Biochemist: The target is acylphosphatase from Oceanospirillum, a small enzyme that hydrolyses acyl phosphates. Its sequence is: MQSIAKIALVKGRVQGVWYRKNTQQQALKLGLTGWAMNRKDGSVEVYAQGSNDAVDSLMQWLWKGSPLSRVDHVSIEQAEPVDITSFEVR

The binder is a 118-residue nanobody, and it starts as: ELQLVESGGGLVQAGGSLTVSCAASGRSISGYYMGWSRQAPGKERELVAVINAGGIPTYADTVKGRFTISRDNAKNTLYLQMNSLKPEDTAMYYCAAEPPYAGDELYWGQGTQVTVSG

Predicted structure:
Amino acid sequence: MQSIAKIALVKGRVQGVWYRKNTQQQALKLGLTGWAMNRKDGSVEVYAQGSNDAVDSLMQWLWKGSPLSRVDHVSIEQAEPVDITSFEVR
Amino acid sequence: ELQLVESGGGLVQAGGSLTVSCAASGRSISGYYMGWSRQAPGKERELVAVINAGGIPTYADTVKGRFTISRDNAKNTLYLQMNSLKPEDTAMYYCAAEPPYAGDELYWGQGTQVTVSG
């Protein structure tokens, strides 16, 4: 089965509101591997790998985020698949 | 290692008030994002309040105006003051801490039960 990967940068009130953990939970429901990581500029980086439909579903979900988050912008780029077997909070 | 222990739960009548506490040990909570979540039987865990390192809170709509989160870094303790309690506030209340920069897991307490009757 062909895997694809995308990387997103999520801006807003997205750190300190459990955004990374909620992203992990959603990604695991979708069968995705990757990570959600706080960047120093206040944004969250999300890399996701899996089926095209599952990756696109997560990318749409990123606009919703965690219950107390305020998502102002999501930028998405194609990325190369990597050999990872989990979805991590970094 | 940061450890979190909740206390102060109990049985309270609707319309009443209760404060729950979260004592931290092993590390200072200074610099951490802190929060309270709750889980009622048969429901998913719900984030109710967070407070950043600078003391700025954010609340879920379901508790806004009734609950107040605060932190005392000198006592290494997080608080949740709950007023105007309703039966739907009945849940296990969990304290949580999130590292702001490097960190791959939330730290969780074991929870304290709050039961609102009436």
């Amino acid at each position: 089965m062909q895997s694809i990967a995308k990387i997103a940068l999520v801006k807003g009130r997205v750190q300190g509101v459990w955004y990374r953990k909620n992203t992990q939970q959603q990604a695991l429901k979708l069968g995705l591997t990757g990570w959600a990581m706080n960047r120093k500029d206040g944004s969250v980086e999300v890399y996701a790998q899996g089926s095209n439909d599952a990756v696109d579903s997560l990318m749409q979900w990123l606009w919703k985020g965690s219950p107390l988050s305020r998502v102002d912008h999501v930028s998405i780029e194609q990325a190369e698949p990597v050999d990872i077997t989990s979805f991590e909070v970094r | 290692e940061l450890q979190l222990v909740e206390s102060g739960g109990g049985l309270v009548q609707a319309g009443g008030s209760l404060t729950v506490s979260c004592a931290a040990s092993g590390r200072s909570i200074s610099g951490y994002y802190m929060g309270w979540s709750r889980q009622a039987p048969g429901k998913e865990r719900e984030l109710v309040a967070v407070i950043n390192a600078g003391g700025i809170p954010t609340y879920a709509d379901t508790v806004k105006g009734r609950f107040t989160i605060s932190r005392d870094n000198a006592k290494n303790t997080l608080y949740l003051q709950m007023n105007s309690l309703k039966p739907e506030d009945t849940a296990m209340y969990y304290c949580a801490a999130e590292p702001p920069y490097a960190g791959d897991e939330l730290y969780w307490g074991q929870g304290t039960q709050v039961t609102v009757s009436g």

Where on the target does it sit?

Structural biologist: On a site built around the target's loop from Q15 to W18 and the helix carrying R20 and K21. The target's W18 and L68 offer hydrophobic surface, N38 is polar, and R20 and K21 bring positive charge. Both chains are numbered sequentially, so the nanobody's positions follow no antibody scheme.

Structures and outcomes here are computed, not measured. Each change in binding reflects how a structure prediction model rates that variant's interface.

Biochemist: Each step makes one or more swaps in the running best, which at first is the starting design. What does Y59L in the binder's CDR2 do?

Structural biologist: The predicted effect is neutral. Tyrosine only grazes the target's L68, and leucine does the same, so the ring seems to contribute little to the interface. The starting design remains the running best.

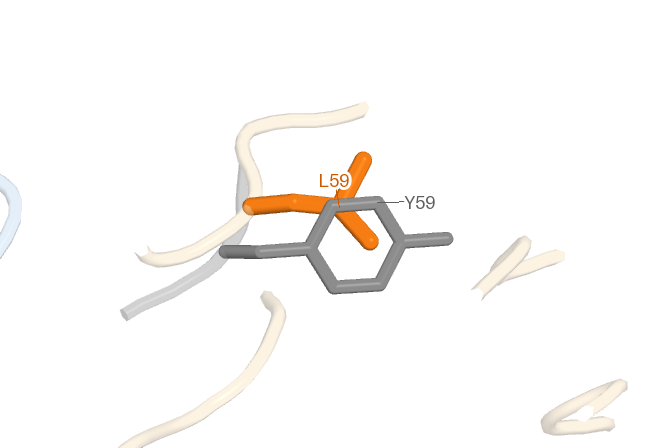
Close-up of Y59L, with the old side chain gray and the new one orange; target residues, blue in these close-ups, are too distant to be drawn here. These views use one predicted model apiece and draw its polar contacts as dashes; the text follows the consensus of the predictions, so the two can differ.

Biochemist: What about P100L, in CDR3?

Structural biologist: It makes no real difference to the prediction. The binder's residue 100 hydrogen bonds to the target's N38 through its backbone, which works with either side chain. The binder's neighbouring Y101 gains contact with the target's N38 and K40, but that brings no net benefit, and proline stays.

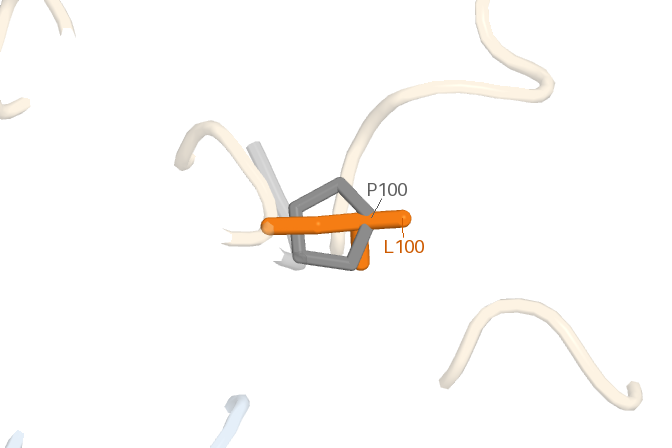
Close-up of P100L, with no target residue near enough to be drawn.

Biochemist: How does the CDR3 pair E98R/Y101I fare?

Structural biologist: Its predicted effect is negative, so it is dropped. In the running best, the binder's E98 lies against the target's W18 and forms a salt bridge with R20, while the binder's Y101 just brushes the target's R20 and R90. The variant cannot be placed reliably, so its contacts are unknown. Putting one arginine opposite another is a plausible cause, though this step cannot separate the two swaps.

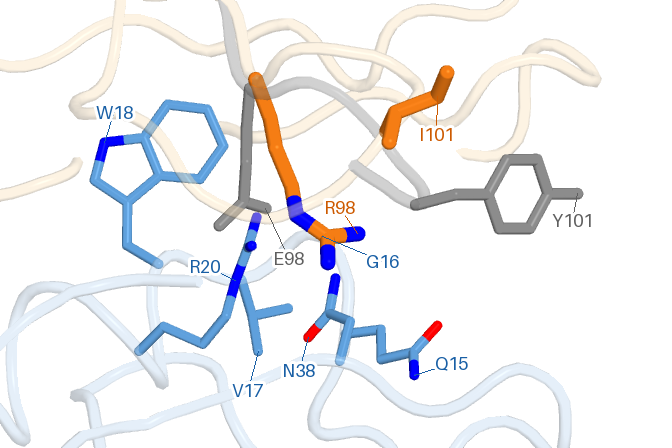
E98R/Y101I laid onto the earlier design's pose, with the target's Q15 to W18, R20 and N38.

Biochemist: And G35P, in CDR1?

Structural biologist: The prediction is negative here too, and glycine stays. The binder's G35 makes only glancing contact with the target's W18, and the proline variant has no dependable modelled arrangement. Proline adds bulk, restricts the backbone and removes an amide hydrogen, so it may crowd the target's tryptophan or disturb the nanobody's own fold.

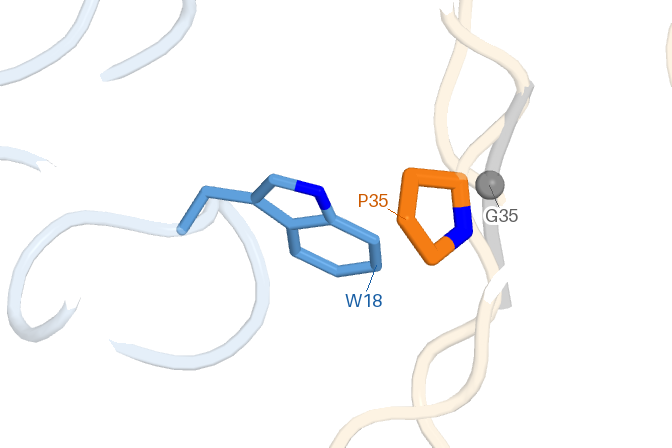
Close-up of G35P beside the target's W18.

Biochemist: What happens when G103W puts a large ring into CDR3?

Structural biologist: Predicted binding is essentially unchanged. Glycine skims the target's V89, and tryptophan, for all its size, does no more. There appears to be room here but no pocket that rewards filling, and the swap is not kept.

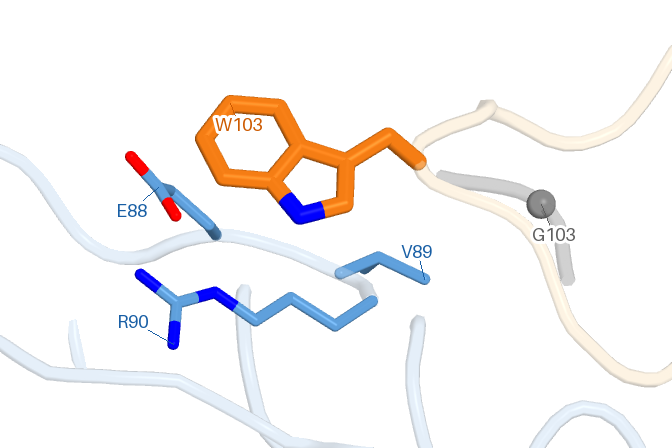
Close-up of G103W with the target's E88, V89 and R90.

Biochemist: Does I56T in CDR2 change anything?

Structural biologist: The predicted effect is again neutral. Neither isoleucine nor threonine holds a lasting contact with the target, which probably explains why a more polar side chain goes unnoticed. The running best keeps I56.

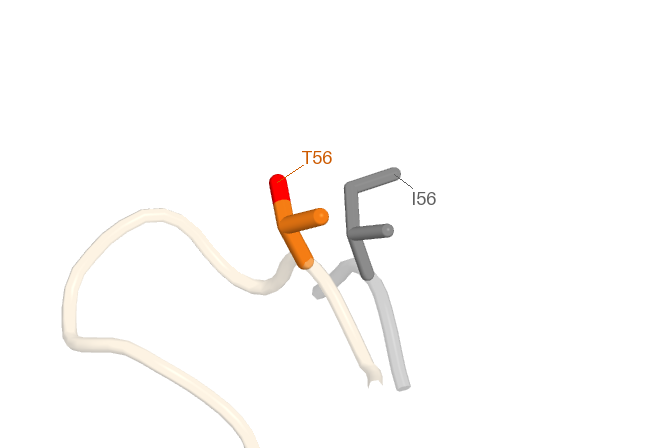
Close-up of I56T, with no target residue within drawing range.

Biochemist: What comes of V50F/G103Y, which adds two aromatic rings?

Structural biologist: A large negative predicted effect, and neither swap is kept. The binder's V50, in CDR2, nestles against the target's W18 and L68, whereas its G103 is at the fringe near the target's V89. The variant has no trustworthy placement. Since position 103 tolerates tryptophan, I suspect phenylalanine is too bulky at 50, but that swap is not tested alone.

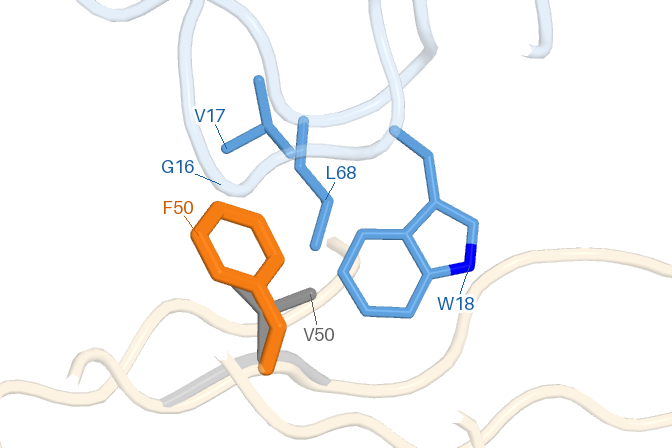
V50F laid onto the earlier design's pose, with the target's G16, V17, W18 and L68.

Biochemist: What does P99A do in CDR3?

Structural biologist: Its predicted effect is positive, and this variant becomes the running best. Alanine keeps the backbone hydrogen bond that proline makes to the target's R20. The gains are next door: the binder's P100 adds a backbone hydrogen bond to that same arginine, and its Y101 settles against the target's N38 and K40. Removing one of two consecutive prolines may let the loop fit more closely. Those Y101 contacts also appear with the neutral P100L, so they are unlikely to be the whole explanation.

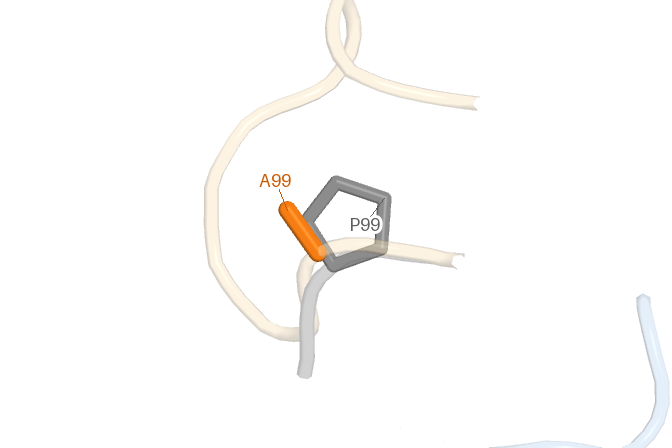
Close-up of P99A, with no target residue close enough to appear.

Biochemist: With A99 in place, how does G103P/D104A compare?

Structural biologist: It comes out level in the prediction. The binder's G103 has faint contacts with the target's R20, V89 and R90, which proline gives up. Meanwhile alanine at 104 rests against the target's V89, where aspartate has no consistent partner. These small changes may cancel or may simply matter little, and the pair is not carried forward.

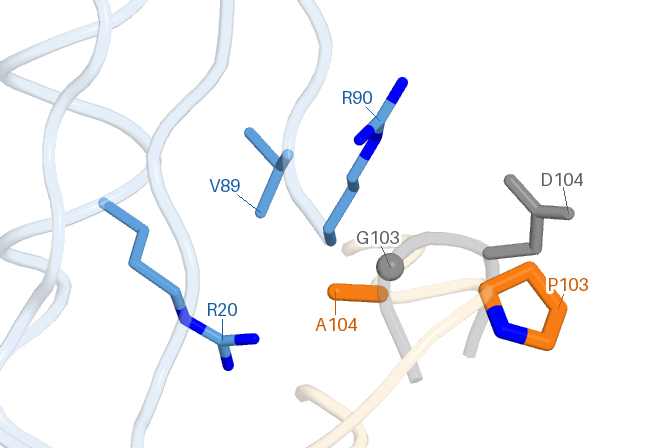
Close-up of G103P/D104A with the target's R20, V89 and R90.

Biochemist: What about V50M on its own?

Structural biologist: That has a negative predicted effect, so valine stays. In the running best, the binder's V50 sits against the target's L68, but methionine meets the target's G16 instead. The binder's W108 picks up contact with the target's W18, without making up the difference. A compact, branched side chain seems to suit this hydrophobic spot better than a long, flexible one, which also fits the result with phenylalanine.

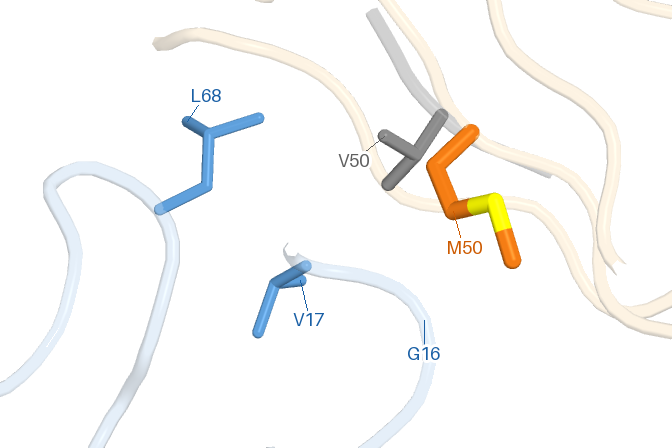
Close-up of V50M with the target's G16, V17 and L68.

Biochemist: And Y101T/G103E?

Structural biologist: The effect on predicted binding is negative, and both swaps are discarded. Threonine loses the tyrosine's contacts with the target's N38 and K40, while glutamate at 103 only skirts the target's V89 and R90. The binder's E98 gains some packing against the target's R20, but its P100 loses the backbone hydrogen bond to that residue. Losing the ring is a likely contributor, although the glutamate could share the blame.

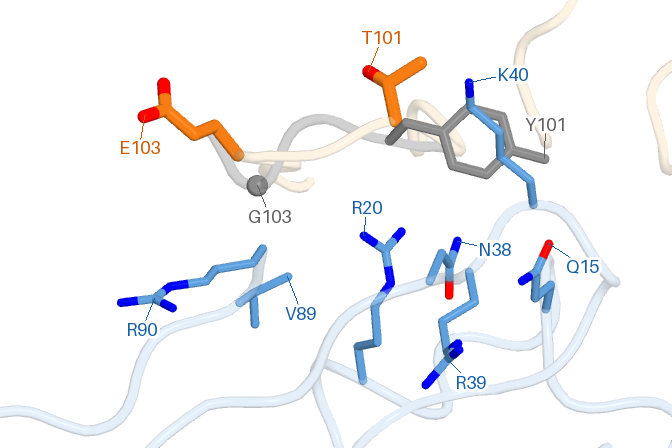
Close-up of Y101T/G103E with target residues including R20, N38, K40, V89 and R90.

Biochemist: Back in CDR2, what does T58Y give?

Structural biologist: No appreciable predicted change. In the running best, the binder's T58 leans on the target's R13, and tyrosine keeps the same partner. An aromatic ring can stack on arginine, but the extra surface seems to earn nothing here, so the swap is left out.

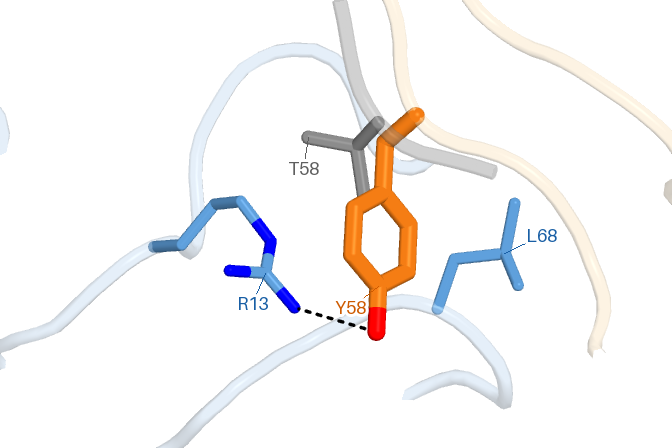
Close-up of T58Y with the target's R13 and L68.

Biochemist: How does E98I turn out?

Structural biologist: Strongly negative in the prediction, so glutamate stays. The binder's E98 both touches the target's W18 and pairs with the charge of R20. Isoleucine could in principle supply hydrophobic contact, but it cannot form a salt bridge, and the variant finds no convincing position on the target. Hydrophobic surface alone appears insufficient here.

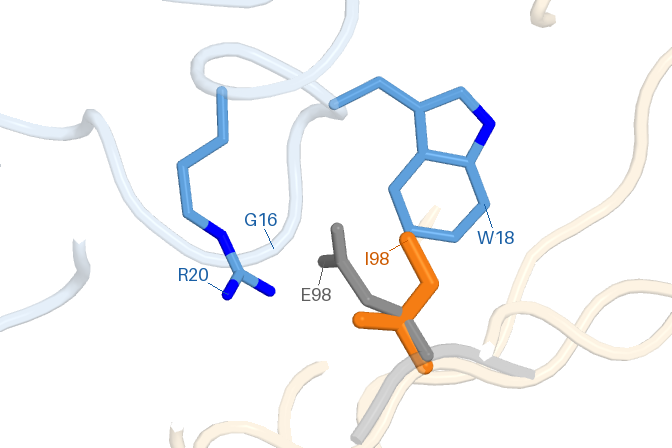
E98I laid onto the earlier design's pose, with the target's G16, W18 and R20.

Biochemist: What about Y33L/Y101E, replacing a tyrosine in both CDR1 and CDR3?

Structural biologist: The predicted effect is negative and large, and the running best stands. There, the binder's Y33 hydrogen bonds to the target's Q15 and lies along Q15 and G16, while its Y101 covers the target's N38 and K40. The variant's placement is too uncertain to read new contacts from. Leucine cannot make the side-chain hydrogen bond and glutamate lacks the flat ring, so either swap, or both, could be responsible.

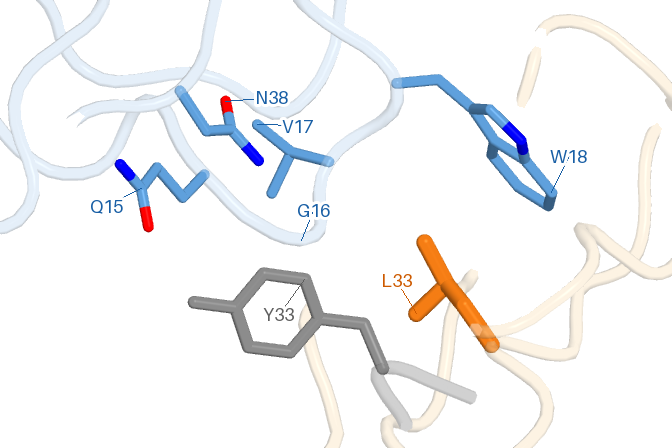
Close-up of Y33L with the target's Q15 to W18 and N38.

Biochemist: E98Q keeps the side chain's shape and removes its charge. What follows?

Structural biologist: A strongly negative predicted effect, and the swap is rejected. Glutamine has the length to reach the target's W18 and can still hydrogen bond, but it cannot replace the salt bridge to the target's R20, and no reliable complex emerges. Together with the arginine and isoleucine variants, this points to the negative charge as what matters at the binder's position 98.

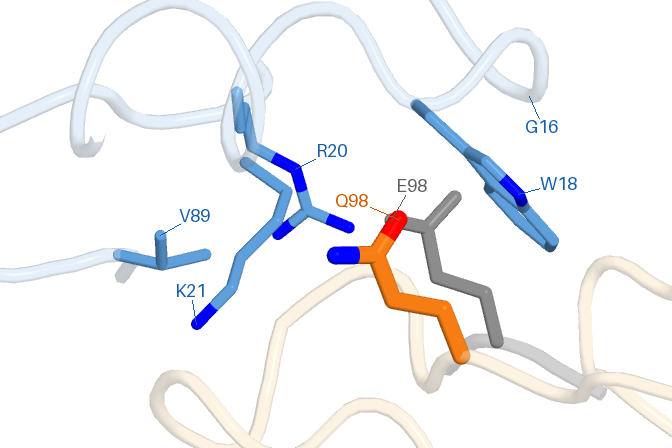
Close-up of E98Q with the target's G16, W18, R20, K21 and V89.

Biochemist: What does Y101Q do by itself?

Structural biologist: Its predicted effect is negative, so tyrosine is retained. Glutamine leaves the target's N38 and K40 and makes only marginal contact with R90. The hydrogen bond from the binder's Y33 to the target's Q15 also disappears. This step isolates position 101, and it suggests that a broad ring lies against those target side chains better than a flexible polar group does. The pairs containing isoleucine, threonine or glutamate here are consistent with that.

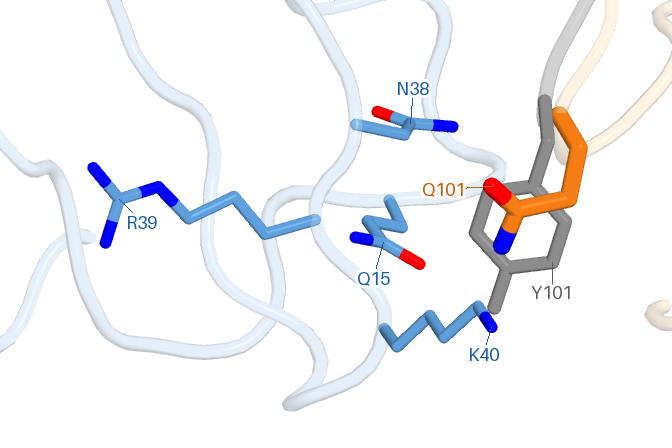
Close-up of Y101Q with the target's Q15, N38, R39 and K40.

Biochemist: How about the two conservative swaps T58V/E105D?

Structural biologist: Together they have a positive predicted effect, and both join A99 in the running best. Valine keeps threonine's contact with the target's R13, with a methyl in place of the hydroxyl. In CDR3, the binder's E105 has no stable partner, whereas D105 forms a salt bridge with the target's K21. The binder's A102 also gains a backbone hydrogen bond to the target's R20. The shorter acid may position its charge better, but neither swap is tested alone, so the credit belongs to the pair.

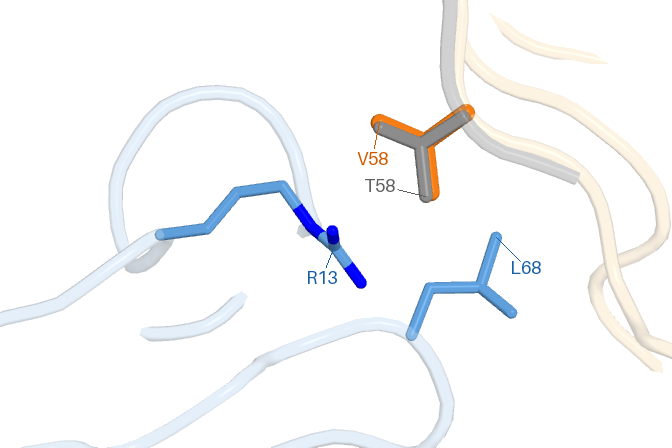
Close-up of T58V with the target's R13 and L68.

Biochemist: And Y33D, in CDR1?

Structural biologist: The prediction is positive, making this the running best. Aspartate keeps the contact with the target's G16 but loses tyrosine's hydrogen bond and packing with Q15, so the contacts do not explain the gain. A small acid might suit this positively charged site in a way that tyrosine and leucine cannot, but that is conjecture, since no salt bridge appears for it.

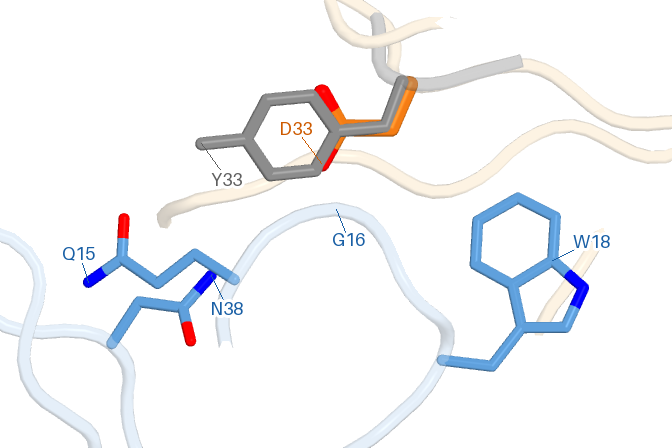
Close-up of Y33D with the target's Q15, G16, W18 and N38.

Biochemist: Which design is best overall?

Structural biologist: The one carrying Y33D/T58V/P99A/E105D. Relative to the start, the predicted effect is large and positive, and its modelled interface is moderately confident. Its sequence is: ELQLVESGGGLVQAGGSLTVSCAASGRSISGYDMGWSRQAPGKERELVAVINAGGIPVYADTVKGRFTISRDNAKNTLYLQMNSLKPEDTAMYYCAAEAPYAGDDLYWGQGTQVTVSG

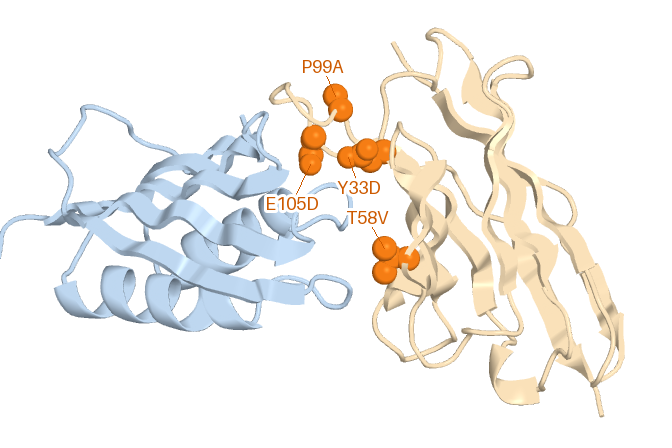
The whole final complex, with the target pale blue, the binder pale orange and the side chains that differ from the start as orange spheres.

Biochemist: So what does this target want from a binder?

Structural biologist: The predictions favor acids facing its basic helix and aliphatic side chains over its hydrophobic patch. The clearest preference is for the binder's E98, which pairs with the target's R20 and touches W18. The binder's D105 adds a salt bridge to the target's K21, though its benefit is seen only together with V58.

The CDR3 backbone matters as well. The binder's A99, P100 and A102 hydrogen bond through it to the target's R20, with P100 also reaching the target's N38, and alanine is favored over proline at 99. Tyrosine is preferred at the binder's 101, against the target's N38, and aspartate over tyrosine at the binder's 33, beside the target's G16.

For the hydrophobic patch, the binder's L47 and V50 cover the target's W18 and L68, its V58 meets the target's R13 and L68, and its L106 lies against the target's W18 and K21. The two binder leucines are never varied, so their role rests on modelled contacts alone.

In the binder, the predictions argue against removing the charge at 98, enlarging 50, taking the ring from 101 or putting proline at 35. They show no gain from the swaps at 56, 59 and 100, or from adding a large ring at 58 or 103.